Refining a nanobody against a Thermocladium Roadblock/LAMTOR2 protein

The target was a Roadblock/LAMTOR2 domain-containing protein from Thermocladium. The site spanned several strands, their neighboring loops and parts of the helices. Every structure and effect described here was predicted, and none was measured.

Target sequence: MQGSFSGSIKNYIDELMNNVSDIELVGLATSNGFPIAIQGRGSMDNINSKMVSAFIASIISDVNKNLKAANMGGDVESLTILTSNSQILLRRKGDLIIIIKAAVDADTNLLLYLINQDPF

Starting nanobody: QVQLVESGGGLVQAGGSLRLSCAASGRTSSIIMMGWFRQAPGKERESVAAIDVENGETHYADSVKGRFTISRDNSKNTVYLQMNSLKPEDTAVYYCAAVLEDPDGGSNITLYWGQGTQVTVSS

Structure prediction before any mutation:
Amino acid sequence: MQGSFSGSIKNYIDELMNNVSDIELVGLATSNGFPIAIQGRGSMDNINSKMVSAFIASIISDVNKNLKAANMGGDVESLTILTSNSQILLRRKGDLIIIIKAAVDADTNLLLYLINQDPF
Amino acid sequence: QVQLVESGGGLVQAGGSLRLSCAASGRTSSIIMMGWFRQAPGKERESVAAIDVENGETHYADSVKGRFTISRDNSKNTVYLQMNSLKPEDTAVYYCAAVLEDPDGGSNITLYWGQGTQVTVSS
């Protein structure tokens, strides 16, 4: 179980990073901010993994709180953020949250497909 | 390389307490976070508690808040999970985990797991 879990995560991340050049970072963290796997390249090569994990946990929590306060639904399942220079996709599966950061002009439909092909 | 060794698991009746320990050895200076996960038969592994080894911040799963406490000793090589008010649904193999940062810093991390210790809570 332990080796299968870690090996599957590594293979998923490696496949994404190796096969989609527009992806700059792929990460996996728990909803409470524990980093599980984070791999970046280019501008993301030296990003702080604890900051990525904190970002994931904080943004999901804040969106959930605001949606609840506005009476606009339940827990976030997926979030896509377009900035001036990037696409950031978050997807929750159980206790785990997957993040993909890619170039702003990356194929969004491809990224959405890939983030849903998790090995868990 | 880091080795993690859990201890303290066992059989306990509902409402009881257990204290798990996890001793880390090897390249412990590279550890940035430690935590506890658990996995019940037929279920996915889930995070239970985590501690930031640099600033001491702690985080918990909602299902254990108020009942479980993660702590770290002054040597910073051992983390503990104090489990109080145990319930049958807490029955699982508990795994210690450590996150090591690449020596050059940045986005690459390595996750190490212990072998696990069984906790069984009977009604």
């Amino acid at each position: 179980m332990q080796g299968s879990f870690s090996g599957s995560i590594k293979n998923y991340i490696d496949e994404l990073m190796n096969n989609v050049s527009d992806i700059e970072l792929v990460g996996l963290a728990t909803s409470n901010g524990f980093p599980i796997a984070i791999q970046g390249r280019g501008s993301m090569d030296n990003i702080n993994s604890k900051m990525v994990s904190a970002f994931i946990a904080s943004i999901i929590s804040d969106v959930n709180k605001n949606l609840k306060a506005a009476n606009m639904g339940g827990d976030v399942e997926s979030l896509t953020i377009l900035t001036s220079n990037s696409q950031i996709l978050l997807r929750r599966k159980g206790d785990l949250i997957i993040i993909i950061k890619a170039a702003v002009d990356a194929d969004t439909n491809l990224l959405l497909y890939l983030i849903n092909q998790d090995p868990f | 390389q880091v080795q993690l060794v859990e201890s303290g698991g066992g059989l306990v009746q509902a409402g009881g307490s257990l204290r798990l320990s996890c001793a880390a050895s090897g390249r412990t200076s590279s550890i940035i976070m430690m935590g506890w996960f658990r996995q019940a038969p037929g279920k996915e592994r889930e995070s239970v508690a985590a501690i930031d080894v640099e600033n001491g911040e702690t985080h918990y799963a909602d299902s254990v808040k108020g009942r479980f406490t993660i702590s770290r000793d002054n040597s910073k090589n051992t983390v503990y999970l104090q489990m109080n008010s145990l319930k049958p649904e807490d029955t699982a193999v508990y795994y210690c985990a450590a996150v090591l940062e690449d020596p050059d810093g940045g986005s690459n991390i390595t996750l190490y797991w212990g072998q696990g210790t069984q906790v069984t809570v009977s009604s």

Residues are numbered sequentially along each chain, without an antibody numbering scheme. Each round altered the current lead, the best nanobody so far.

In round 1, S107G/L111A came out ahead of the start in the prediction and became the current lead. In the binder's CDR3 loop, Ser107 had hydrogen-bonded to the backbone of target Gly40, Met44, Asp45 and Ile47, whereas Gly107 bonded to target Ser49. Binder Ala111 lost leucine's contact with target Phe34 but paired its backbone with target Ile36. Smaller side chains may have let the backbones approach, though neither substitution was tested alone.

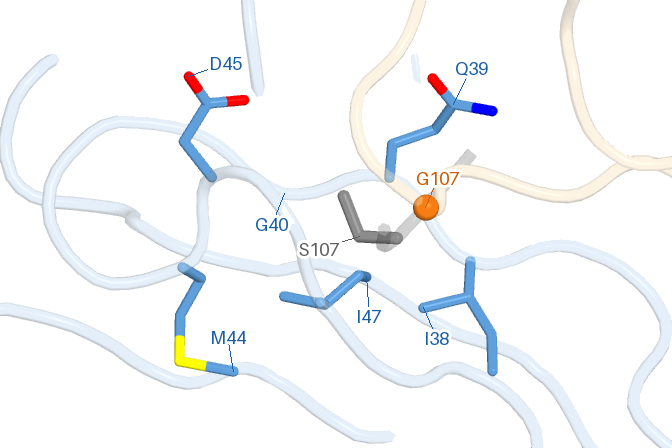
S107G is shown with target Ile38, Gln39, Gly40, Met44, Asp45 and Ile47 (old residue gray, new orange, target blue). Here and below, any dashes link polar atoms that lie close in one sampled model; some don't hold up in repeat predictions, and the text doesn't count them.

Round 2 tried I109L/A111D, and predicted binding was far weaker. Binder Ile109 had lain along target Pro35 to Ile38, bonding to the latter's backbone. Leucine only grazed this stretch, aspartate lost the backbone bond to target Ile36, and the nanobody shifted. A charge beside a hydrophobic strand was plausibly costly, but leucine's shape could also have contributed.

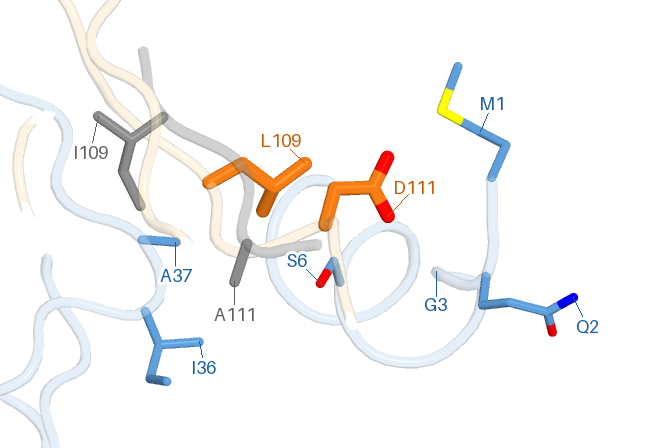
I109L/A111D is shown near target Met1, Ser6, Ile36 and Ala37, with the old binder overlaid on the new pose.

G106A/G107D, in round 3, scored about level with the current lead and was set aside. Binder position 106 lost its backbone bonds to target Asn46 and Ile47. Binder Asp107 settled against those same residues and bonded to the backbone of target Asn48, perhaps compensating.

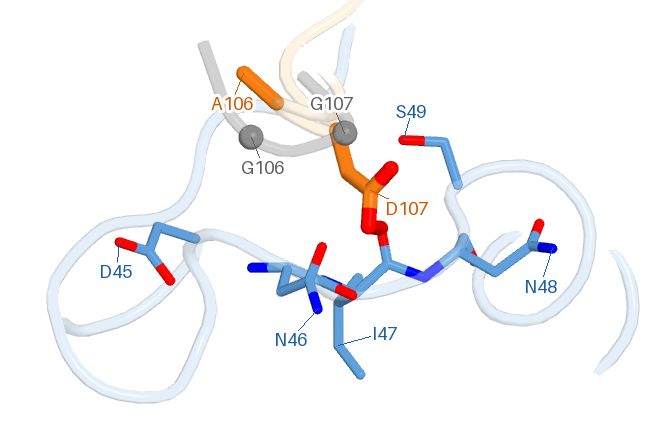
G106A/G107D appears beside target Asp45 through Ser49.

Round 4's G106S left predicted binding essentially unchanged. Serine kept glycine's bonds to target Asn46 and Ile47, which ran between backbones and needed no side chain.

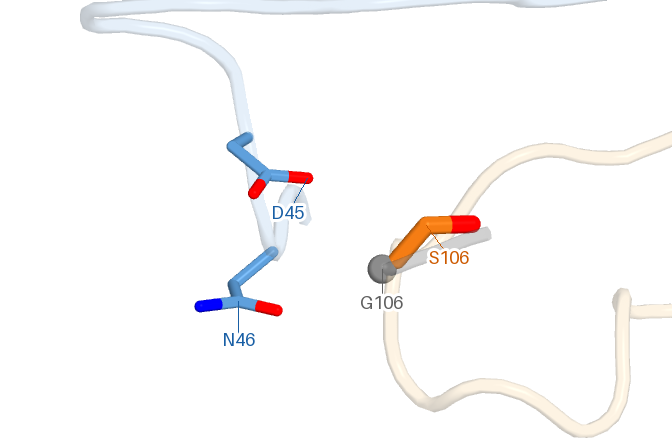
G106S is drawn with target Asp45 and Asn46.

In round 5, A97G/I109T made no clear difference to the prediction. Removing the methyl group of binder Ala97 left little contact with target Phe34. Binder Thr109 traded much of isoleucine's packing for hydrogen bonds to the backbone of target Pro35 and Ile38, possibly balancing the losses.

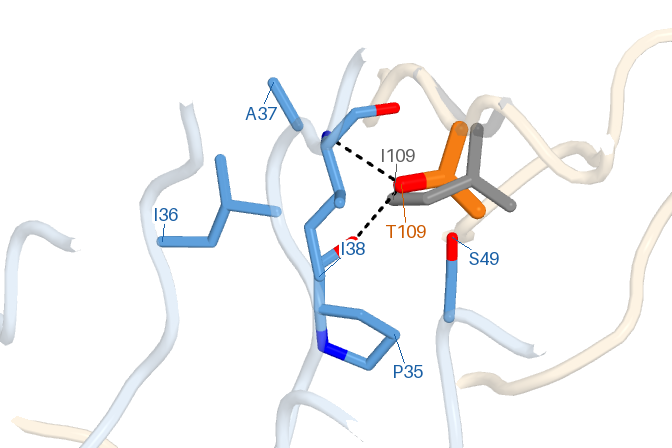
I109T is shown against target Pro35 through Ile38 and Ser49.

V99M/I109S scored about even with the current lead in round 6. Binder Met99 touched target Pro35 but no longer Phe34. Binder Ser109 shed isoleucine's packing yet held the backbone bond to target Ile38, suggesting that this pairing mattered more than bulk.

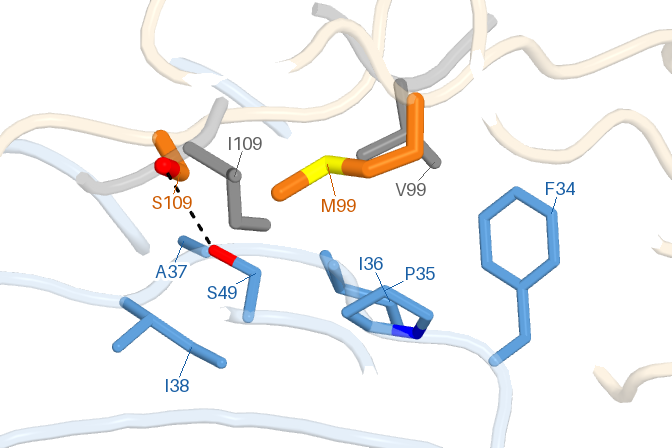
V99M/I109S appears with target Phe34 through Ile38 and Ser49.

Round 7 placed G35D in CDR1 and was predicted to destabilize the complex. Glycine had only brushed target Phe34. Aspartate found no lasting partner, and binder Phe37 lost its contact with that ring. The carboxylate probably disturbed a hydrophobic pocket.

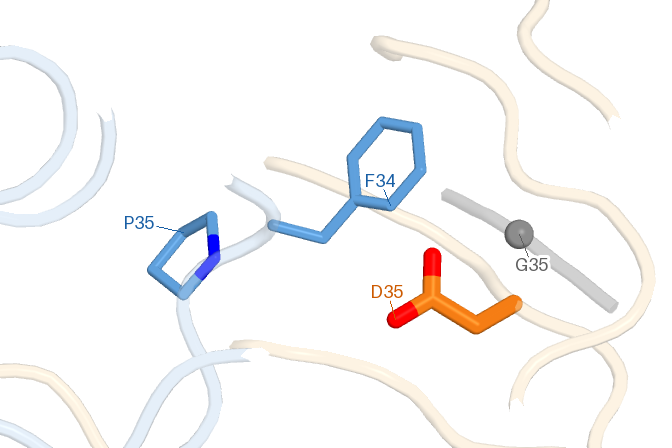
G35D is drawn near target Phe34 and Pro35.

With G107S/A111I, round 8 came out far behind in the prediction. Binder Ser107 gained contacts along target Met44 to Ile47, and binder Ile111 still paired with target Ile36. However, binder Gly106 lost its bond to target Ile47, and binder Asp102 and Asn108 lost theirs to target Gln39. Bulk at 111 may have strained the loop, though the contacts did not fully explain so large a drop.

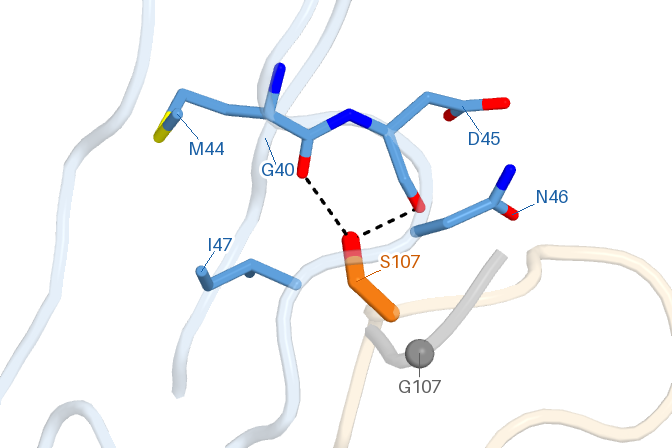
G107S is shown beside target Gly40 and Met44 through Ile47.

In round 9, I109V was predicted to boost binding and was carried forward. Valine, one carbon smaller, touched less of the strand but preserved the backbone bond to target Ile38 and packing against target Ile38 and Ser49. Binder Trp113 also gained contact with target Gln2. A compact, beta-branched side chain, well suited to strand geometry, apparently fitted more comfortably.

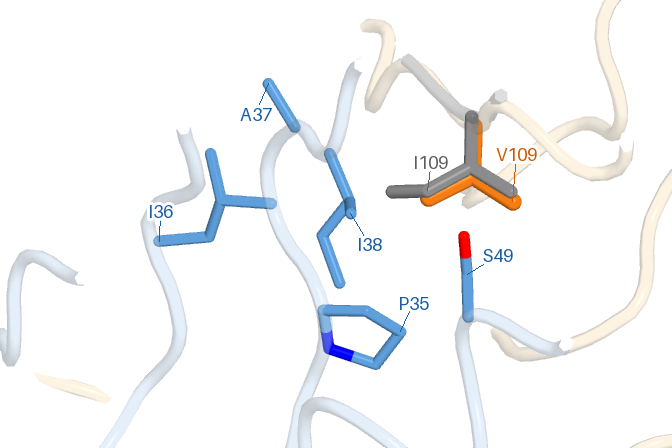
I109V appears against target Pro35 through Ile38 and Ser49.

Round 10 tested G106A alone, with a neutral predicted effect. The backbone bonds to target Asn46 and Ile47 survived, and the methyl group added no contact, so glycine stayed.

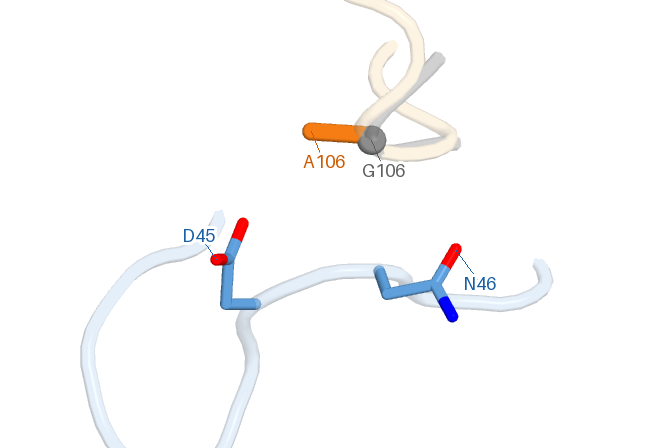
G106A is drawn with target Asp45 and Asn46.

N108W scored below the current lead in round 11. Asparagine had rested on target Gln39 and hydrogen-bonded to the backbone of target Gly40. Tryptophan lay against target Ile38 and Gln39 but gave up that bond, which the added hydrophobic surface seemingly could not replace.

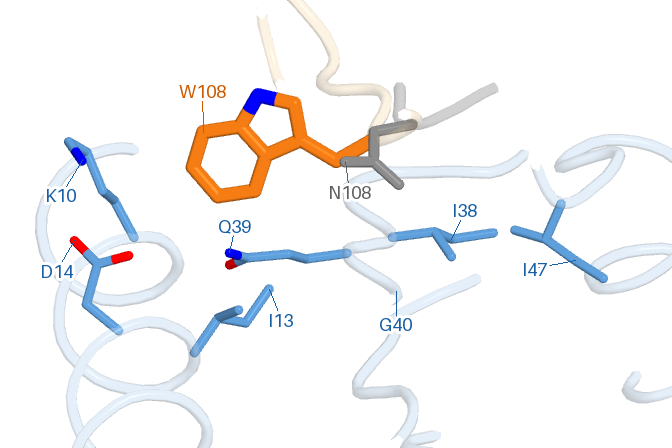
N108W is shown among target residues including Ile38, Gln39 and Gly40.

Round 12 introduced G107I, and predicted binding hardly moved. Isoleucine nestled among target Ile38, Gly40, Met44, Asp45, Ile47 and Ser49, while binder Gly106 lost its backbone bonds to target Asn46 and Ile47. New packing and lost pairing may have cancelled.

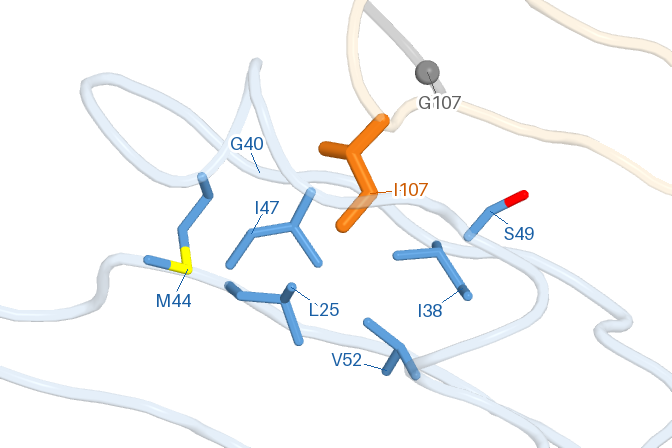
G107I appears with target Ile38, Gly40, Met44, Ile47 and Ser49.

In round 13, G35M/E54Y was predicted to diminish binding. With methionine at 35, binder Phe37, Ala97 and Val99 all lost their hold on target Phe34, suggesting crowding. In CDR2, tyrosine removed the salt bridge from binder Glu54 to target Lys50. Either change could have been responsible.

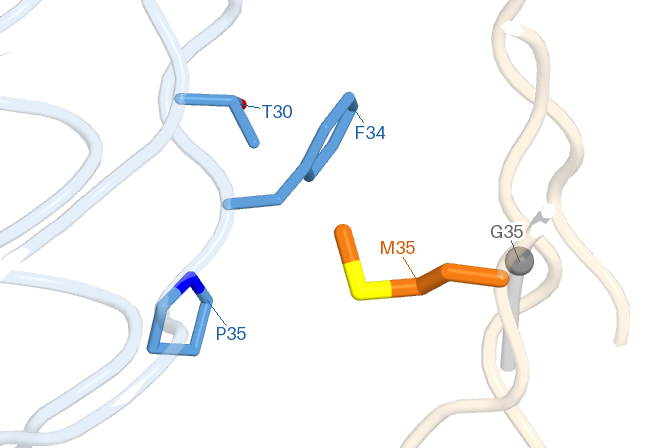
G35M is drawn near target Thr30, Phe34 and Pro35.

A50S/V99T, in round 14, was predicted to stabilize the complex and became the current lead. Both positions stayed against target Phe34. Threonine, similar to valine in shape but bearing a hydroxyl, added a hydrogen bond to the backbone of target Pro35, while the backbone of binder Tyr60 bonded to target Asn32. Adding polar bonds while keeping the ring covered likely helped, though neither substitution could be credited separately.

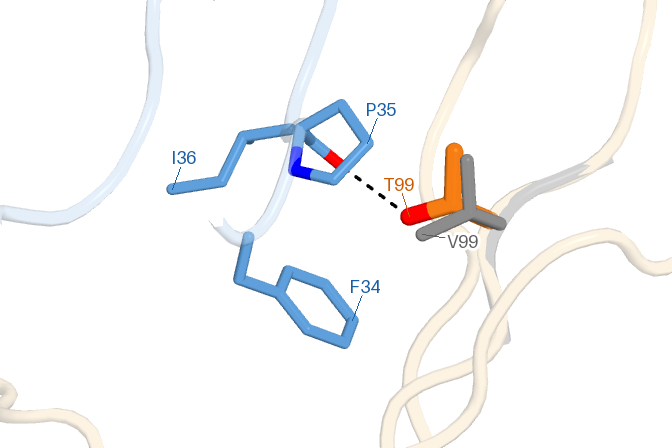
V99T is shown with target Phe34, Pro35 and Ile36.

Round 15's D102T scored on a par with the current lead. Neither residue at this CDR3 position made a persistent target contact, which probably explained the indifference.

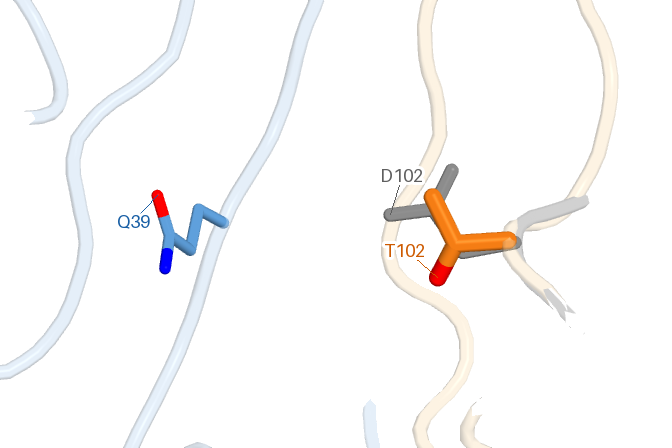
D102T appears with target Gln39.

In round 16, S50V left the prediction about where it was. Valine kept the contact with target Phe34 and reached target Asn32, which gained a hydrogen bond from binder Ser47 but lost that from binder Tyr60. The exchange appeared even, and serine was retained.

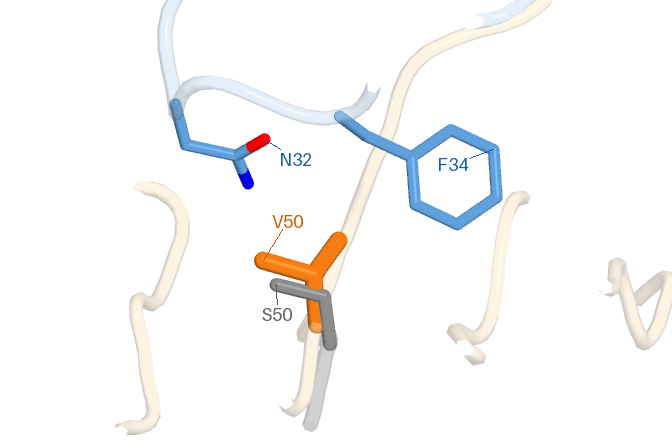
S50V is drawn beside target Asn32 and Phe34.

G107I/T110L produced no appreciable predicted change in round 17. Binder Ile107 leaned on target Gln39 in place of glycine's bond to target Ser49, and binder Leu110, like threonine, only skimmed the surface. Binder Asn108 found bonds to the backbone of target Ile38 and Asp45, perhaps offsetting the lost pairing of binder Gly106 with target Ile47.

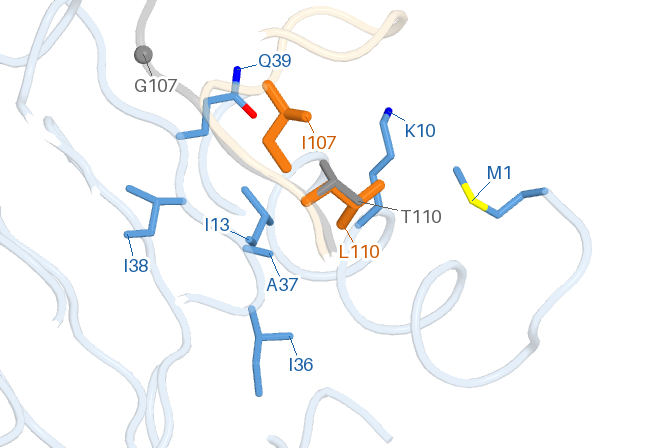
G107I/T110L is shown near target Lys10 and Ile36 through Gln39, with the old binder overlaid on the new pose.

For D52I/V109S in round 18, predicted binding was weaker. Isoleucine abolished the salt bridge from binder Asp52 to target Lys50 and made no stable contact of its own. Binder Ser109 bonded to target Ile38 and Ser49 but lacked valine's packing. Serine's tolerance in round 6 pointed toward the lost charge, but that comparison was against isoleucine and included another substitution.

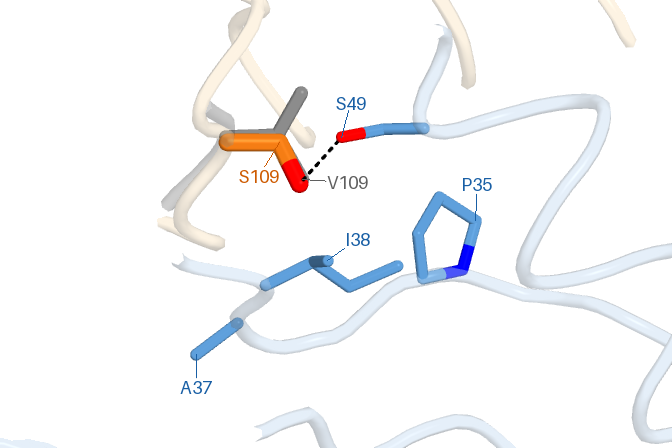
V109S appears with target Pro35, Ala37, Ile38 and Ser49.

The best design was the lead from round 14, carrying A50S/V99T/S107G/I109V/L111A. It scored far above the start, and its interface was predicted with confidence.

Final nanobody: QVQLVESGGGLVQAGGSLRLSCAASGRTSSIIMMGWFRQAPGKERESVASIDVENGETHYADSVKGRFTISRDNSKNTVYLQMNSLKPEDTAVYYCAATLEDPDGGGNVTAYWGQGTQVTVSS

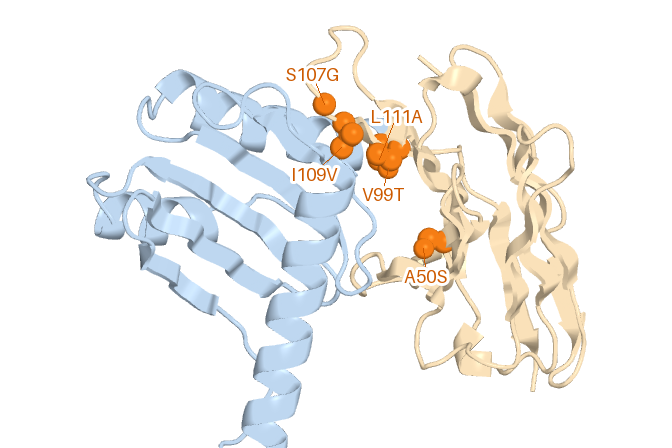
The final complex is shown with the target pale blue, the binder pale orange and the substituted side chains as orange spheres.

Overall, the predictions favored a CDR3 that paired its backbone with target Ile36 and Ile38, using a small alanine at binder position 111 and a compact valine at 109. Nearby, they preferred the hydrogen-bonding binder Asn108 to tryptophan, and nothing tried at 106 or 107 improved on glycine. Around target Phe34 and Pro35, they favored a largely hydrophobic cradle of binder Met33, Phe37 and Ala97, joined by the small hydroxyl-bearing Ser50 and Thr99. Acidic binder Asp52 and Glu54 complemented target Lys50, while framework Ser47 held target Thr30 and Asp95, and framework Arg45 and Trp113 covered target Phe5. The changes to avoid, with the caution that most were tested in pairs, were charge or bulk at binder positions 35 and 111, loss of the strand pairing, and removal of either acid facing target Lys50.